Designing a minibinder against a PemK/MazF family toxin

The target is a type II toxin-antitoxin system PemK/MazF family toxin from Gammaproteobacteria.

Target sequence: MAYIPRKGDIVRLNFDPVAGHEQAKQRPALVVSPQAVHETFGLCWVLPITTRVRGTAFEIPVTGGETSGVVLTQQIRTVDFRARGAEFIEAAGEQTREQALHAVRMILG

Starting binder sequence: DLSYKFVQKFLKSDNPKIREYMKRFMEAKENSESREESLRKQISVLKEMLKNGDLSEKEKREVMFMAMEAIEELQELEQ

In silico complex, binder last:
Amino acid sequence: MAYIPRKGDIVRLNFDPVAGHEQAKQRPALVVSPQAVHETFGLCWVLPITTRVRGTAFEIPVTGGETSGVVLTQQIRTVDFRARGAEFIEAAGEQTREQALHAVRMILG
Amino acid sequence: DLSYKFVQKFLKSDNPKIREYMKRFMEAKENSESREESLRKQISVLKEMLKNGDLSEKEKREVMFMAMEAIEELQELEQ
Repeated sequence: MAYIPRKGDIVRLNFDPVAGHEQAKQRPALVVSPQAVHETFGLCWVLPITTRVRGTAFEIPVTGGETSGVVLTQQIRTVDFRARGAEFIEAAGEQTREQALHAVRMILG
Repeated sequence: DLSYKFVQKFLKSDNPKIREYMKRFMEAKENSESREESLRKQISVLKEMLKNGDLSEKEKREVMFMAMEAIEELQELEQ
């Protein structure tokens, strides 16, 4: 069966380079929407993960696993995870997941 | 209610396609025989809206939020 992302998964996916000459590259991202939405819509919300740390309050450290960097909570994307080739990396650590989900709720509310 | 706020915004959209989708959403809420049937129709309309509605990224996030609430409620009804 094809992989369907779960809330709290860290996935690798193609962030289509819409604004420039950068080659499309598989990059890590944190899934923040529930799987039922993914199953119904073929879409998910993701937050990019980057190693380029700026030190702002909106960057959540990735801890407890294989992935390093920070979650960019202000850069939420709605993505077609099949078209972008989402592949499972690991489940995010509880602290990373909870902090990122809290930040998302603050931004939406 | 945040979803109610989004509905009111979309009903007043400058884009008639978005207005039409939101009218269908409201009809699903008002004219269904059961809450489960209502939610399933609402979710179907939101899916079409995301696919075909020419939504901005902000609008997509708003519609996704509405969809998440509807799906969560449907799951609670089904236990």

Every structure and every effect on binding described here comes from computation rather than experiment.

Problem. The starting binder, our parent sequence, has no reliable pose on the target, so its contacts are unknown. In which direction do I43H in its third helix and I71W in its fourth push predicted binding?

Solution. Downward. Both replace isoleucine with a ring, but with the pose still uncertain, no contact explains the loss. The parent stays.

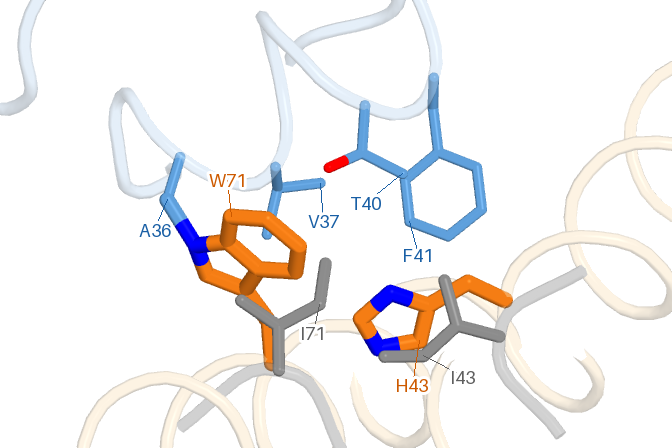
I71W and I43H near target A36, V37, T40 and F41, with old side chains gray, new ones orange and target residues blue. The close-ups each come from a single predicted structure, whose polar contacts are dashed; the text goes by what most predictions agree on, which may be fewer bonds.

Problem. Is predicted binding preserved with K47R in the binder's third helix and A67L and I71Q in its fourth?

Solution. No, it is reduced, and we drop them. The unresolved pose offers no reason.

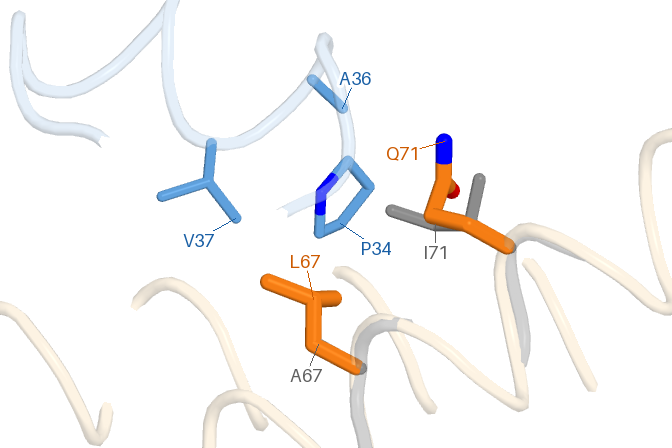
I71Q and A67L near target P34, A36 and V37, with the old binder overlaid on the new pose.

Problem. Rank the variant with Q8K in the first helix and L50F in the third against the parent sequence: which is predicted to bind more strongly?

Solution. Neither. The added charge and aromatic ring bring no dependable pose, and the parent stays.

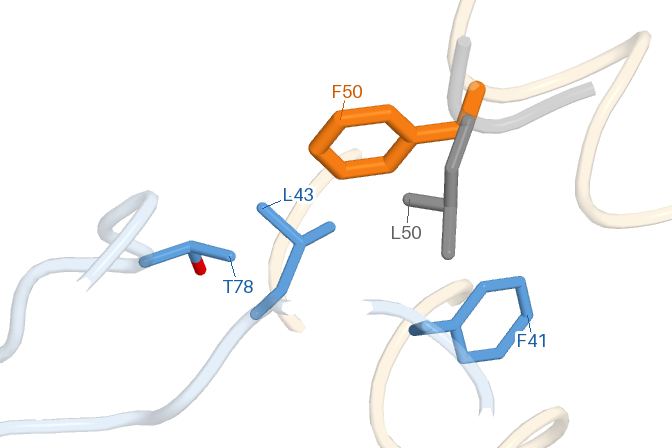
L50F beside target F41, L43 and T78.

Problem. Claim: with L46R in the third helix and F65I in the fourth, predicted binding stays about equal. True or false?

Solution. False; it is worse, and both are dropped. Trading leucine for a charge might disturb packing, but no trustworthy pose supports this.

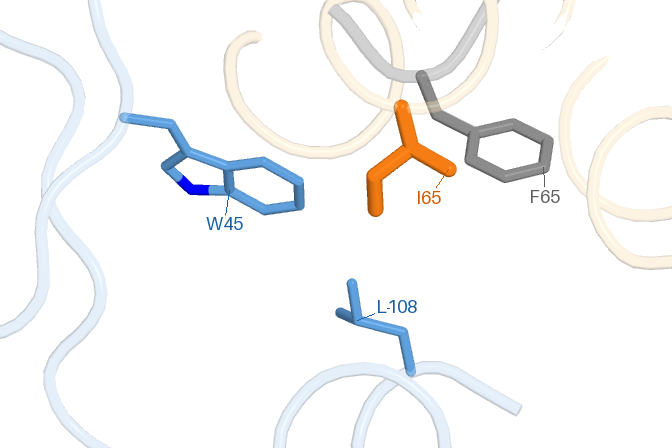
F65I beside target W45 and L108.

Problem. In which direction do L46Y and the fourth-helix change R61M push predicted binding?

Solution. Nowhere much. Removing a charge while adding a ring leaves the pose unsettled, so we keep the parent.

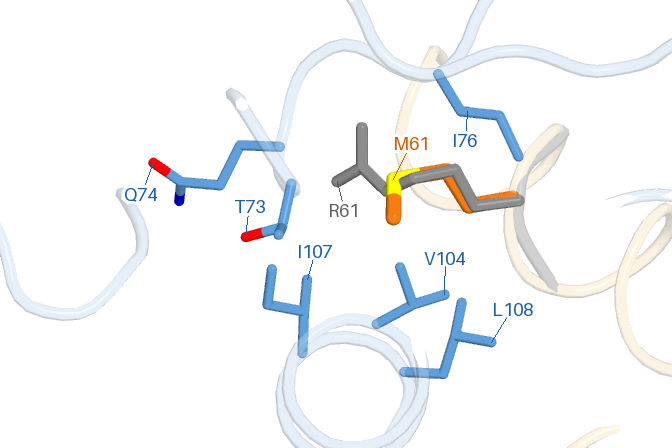
R61M near target I76, V104, I107 and L108, with the old binder overlaid on the new pose.

Problem. Is predicted binding preserved with E57T and M64Q, both in the fourth helix?

Solution. No, it falls, and neither is kept. Glutamine is more polar than methionine, but without a credible pose the cause is unknown.

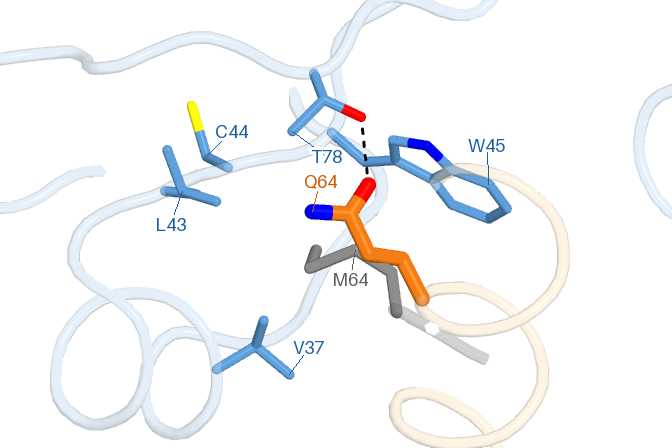
M64Q among target V37, L43, C44, W45 and T78.

Problem. Rank I43L, L46I and M64L together against the parent: which is predicted to bind more strongly?

Solution. They look equivalent. Exchanging one hydrophobic side chain for another leaves the pose undefined, and the parent stands.

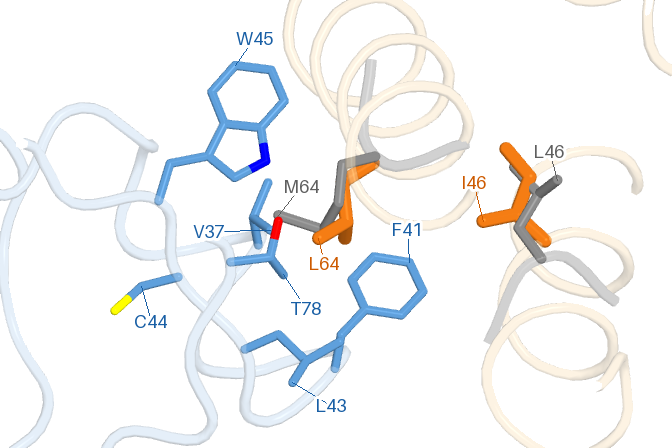
M64L and L46I near target V37, F41, L43 and W45.

Problem. Claim: K47R with Q75K, near the fourth helix's end, leaves predicted binding about equal. True or false?

Solution. False; it weakens, and we discard the pair. There is again no firm pose to explain why.

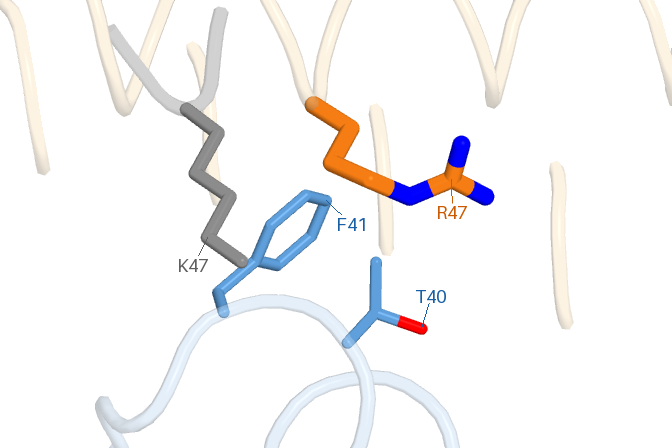
K47R beside target T40 and F41.

Problem. In which direction do R61L and M68Q, both in the fourth helix, push predicted binding?

Solution. Upward, and this becomes the parent sequence. A pose emerges, with binder L61 against target I76 and L108, and binder Q68 against target P34 and V37. Leucine plausibly suits its nonpolar partners better than arginine, although this round cannot separate the two changes.

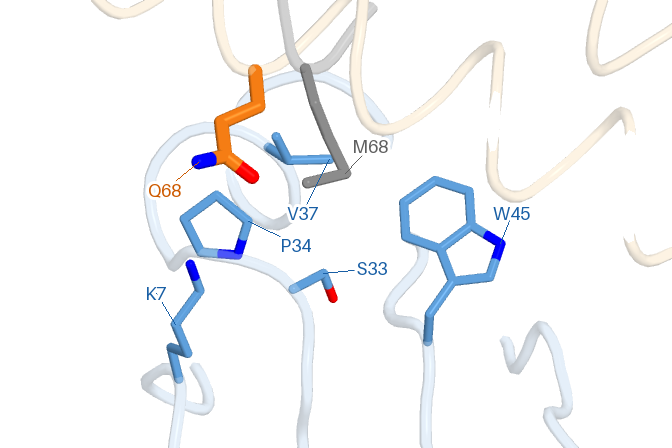
M68Q near target S33, P34, V37 and W45.

Problem. Binder Q68 touches target P34 and V37, while binder I71 touches target A36, V37 and T40. Is predicted binding preserved with Q68I and I71V?

Solution. Preserved and greatly improved, so both carry forward. I68 adds target W45, and V71 exchanges target T40 for F41, which binder L46 now also reaches. Meanwhile binder K5 loses its hydrogen bond to the backbone of target G109, and binder F6 leaves target L108. A closer hydrophobic fit probably outweighs those losses.

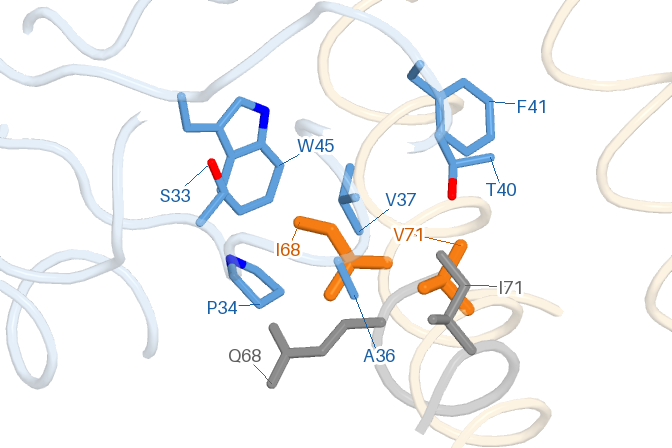
I71V and Q68I near target P34, A36, V37, F41 and W45.

Problem. Binder V71 rests on target A36, V37 and F41, and binder Q75 grazes A36. Rank V71I with Q75M against the parent: which is predicted to bind more strongly?

Solution. The parent, which stays. I71 adds target T40 and M75 settles on target A36, so the contacts do not explain the decline. Perhaps isoleucine is too bulky here.

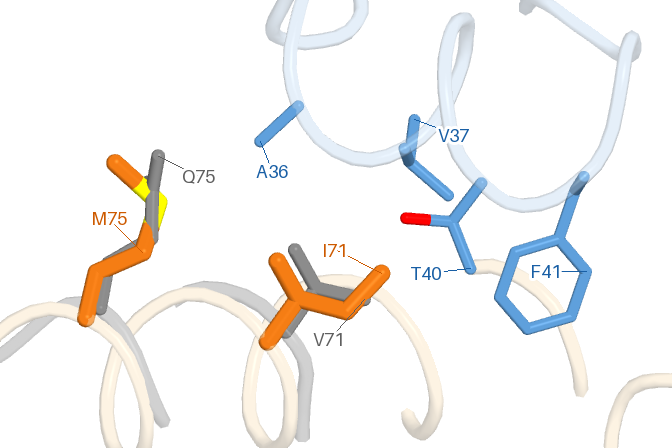
V71I and Q75M near target A36, V37, T40 and F41.

Problem. Binder S3 has no steady contact, L50 meets target F41 and L43, and binder F65 meets target W45. Claim: S3A, L50F and F65Y leave predicted binding about equal. True or false?

Solution. False; it improves, and all three join the parent sequence. A3 still makes no lasting contact, F50 keeps the same partners, and Y65 adds target L108. Binder L61 also gains L108, while binder K47 and V71 reach target T40. The larger side chains may seat the helices better, but the credit cannot be divided.

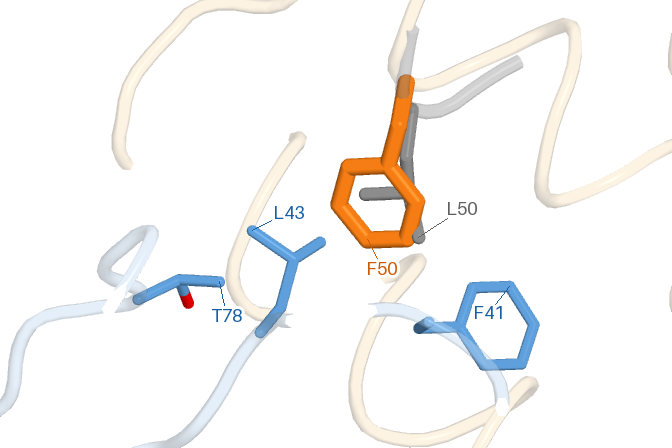
L50F beside target F41, L43 and T78.

Problem. Binder E57 brushes target R77, binder L61 lies on target W45, I76 and L108, and binder A67 on target F41. In which direction do E57D, L61I and A67L push predicted binding?

Solution. Sharply downward; the pose becomes unreliable and the parent stays. Leucine may crowd target F41, or isoleucine's branching may spoil the fit at binder position 61.

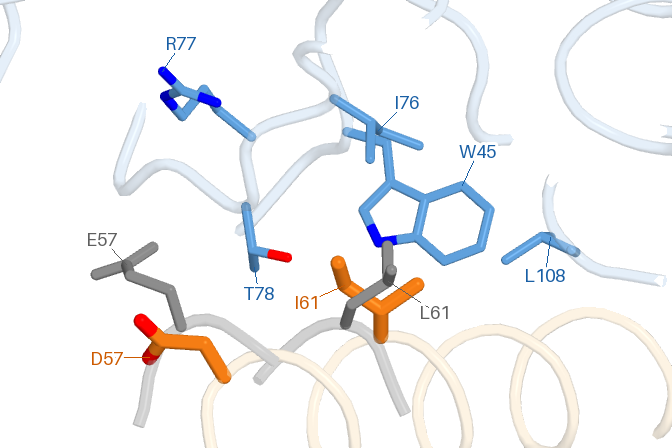
L61I and E57D near target W45, I76, R77 and L108.

Problem. Binder L2 touches target L108, and binder F50 touches target F41 and L43. Is predicted binding preserved with L2I and F50M?

Solution. No, it is reduced, so both are dropped. I2 only skims target L108 and G109, and M50 loses target F41. Binder L61 and V71 also lose target L108 and T40, respectively, suggesting a looser fit overall.

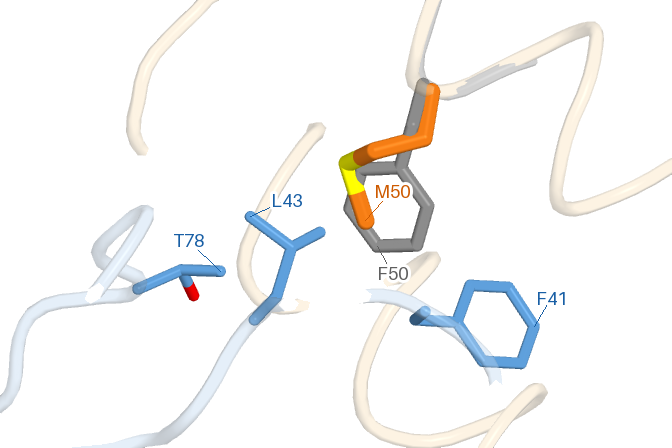
F50M beside target F41, L43 and T78.

Problem. Binder F50 and A67 both contact target F41. Rank F50L with A67L against the parent: which is predicted to bind more strongly?

Solution. The parent, by far, and it stays. The variant has no dependable pose. Earlier parents docked with L50, whereas every variant carrying A67L has fared worse, so crowding at 67 is the likelier cause, though never tested alone.

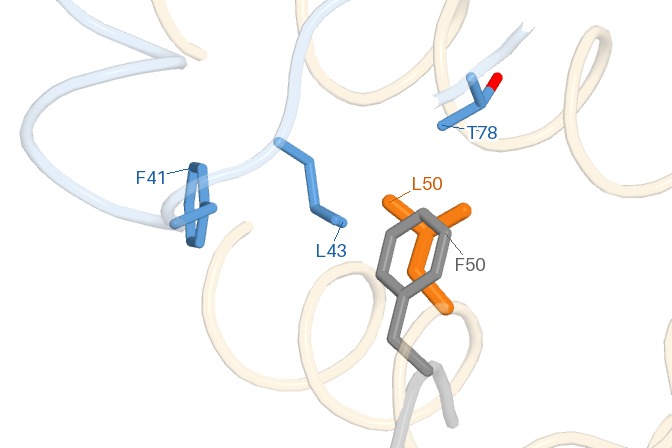
F50L beside target F41, L43 and T78.

Problem. Binder K60 grazes target T78, and binder I68 covers target P34, V37 and W45. Claim: K60R with I68T leaves predicted binding about equal. True or false?

Solution. False; it is far worse, and we keep the parent. R60 hydrogen-bonds to the backbone of target T78, but T68 retains only target P34. Small, polar threonine probably leaves this hydrophobic patch underfilled.

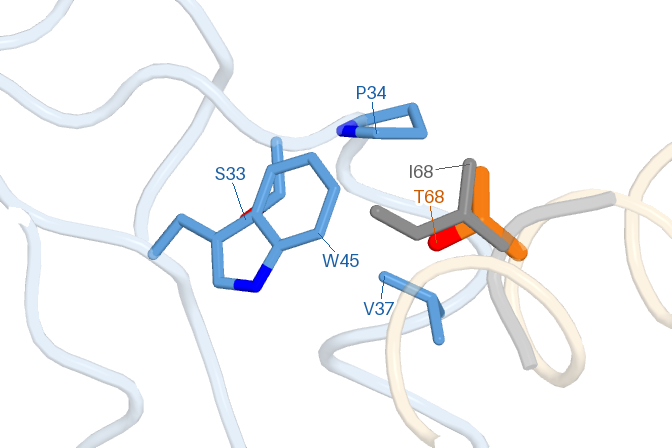
I68T near target S33, P34, V37 and W45.

Problem. Binder F50 sits on target F41 and L43, and binder K60 just reaches target T78. In which direction do F50W and K60L push predicted binding?

Solution. Downward, so neither is kept. W50 holds the same partners and L60 presses on target T78, leaving the loss unexplained by contacts. Tryptophan may simply be oversized.

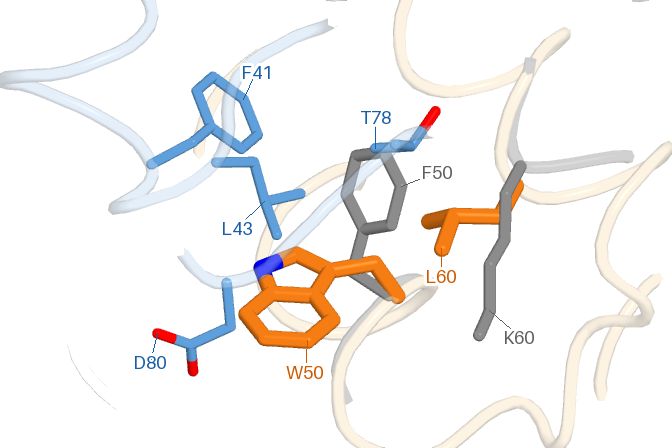
F50W and K60L near target F41, L43, T78 and D80.

Problem. Binder E57 brushes target R77, binder I68 meets target P34, V37 and W45, and binder V71 meets target A36, V37, T40 and F41. Is predicted binding preserved with E57L, I68L and V71I?

Solution. No, it drops steeply, the pose dissolves, and the parent remains. Since 68 and 71 stay hydrophobic, shape may matter there, although losing the acid near target R77 could also contribute.

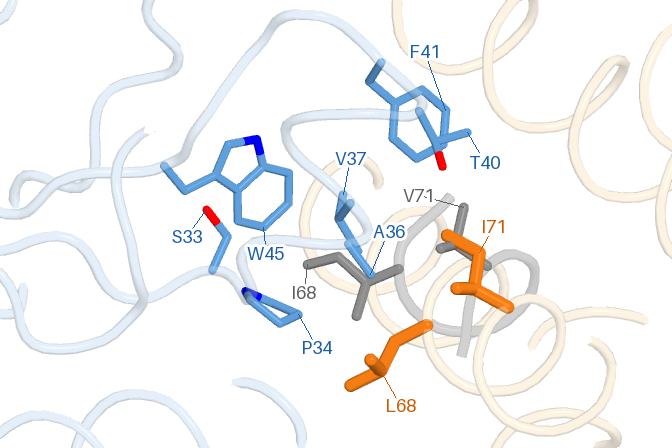
V71I and I68L near target P34, V37, F41 and W45.

The best design is therefore the parent from round twelve, carrying S3A, L50F, R61L, F65Y, M68I and I71V. It has a confident modelled interface and is predicted to bind far better than the start.

Final binder sequence: DLAYKFVQKFLKSDNPKIREYMKRFMEAKENSESREESLRKQISVLKEMFKNGDLSEKEKLEVMYMAIEAVEELQELEQ

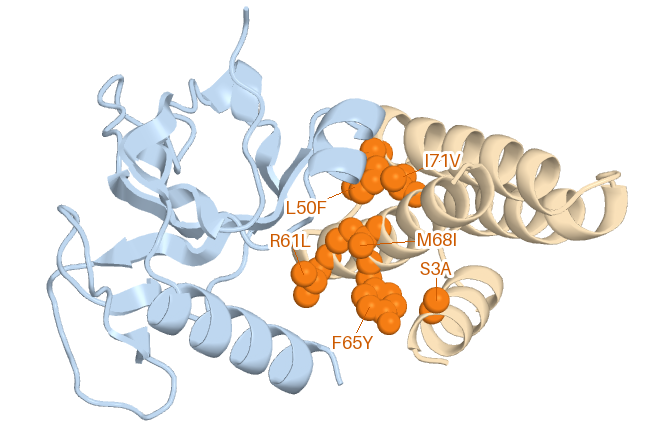
The final complex, with the target pale blue, the binder pale orange and side chains that differ from the start as orange spheres.

What does this target want? The predictions favor a closely fitted hydrophobic face on the binder's third and fourth helices. Binder I43, L46, K47, F50, A67 and V71 surround target F41, and K47 also hydrogen-bonds to the backbone of target T40. Binder L61, M64, Y65 and I68 gather around target W45, with M64 also spanning target V37, L43, C44 and T78. At the edges, binder L2 meets target L108 and binder E72 meets target P34.

Although the changes always came in groups, the predictions favor leucine at binder position 61, isoleucine at 68, compact valine at 71, small alanine at 67, phenylalanine at 50 and tyrosine at 65. They argue against extra bulk at 67 or 71, a polar residue at 68, and trading hydrophobic packing for a peripheral hydrogen bond.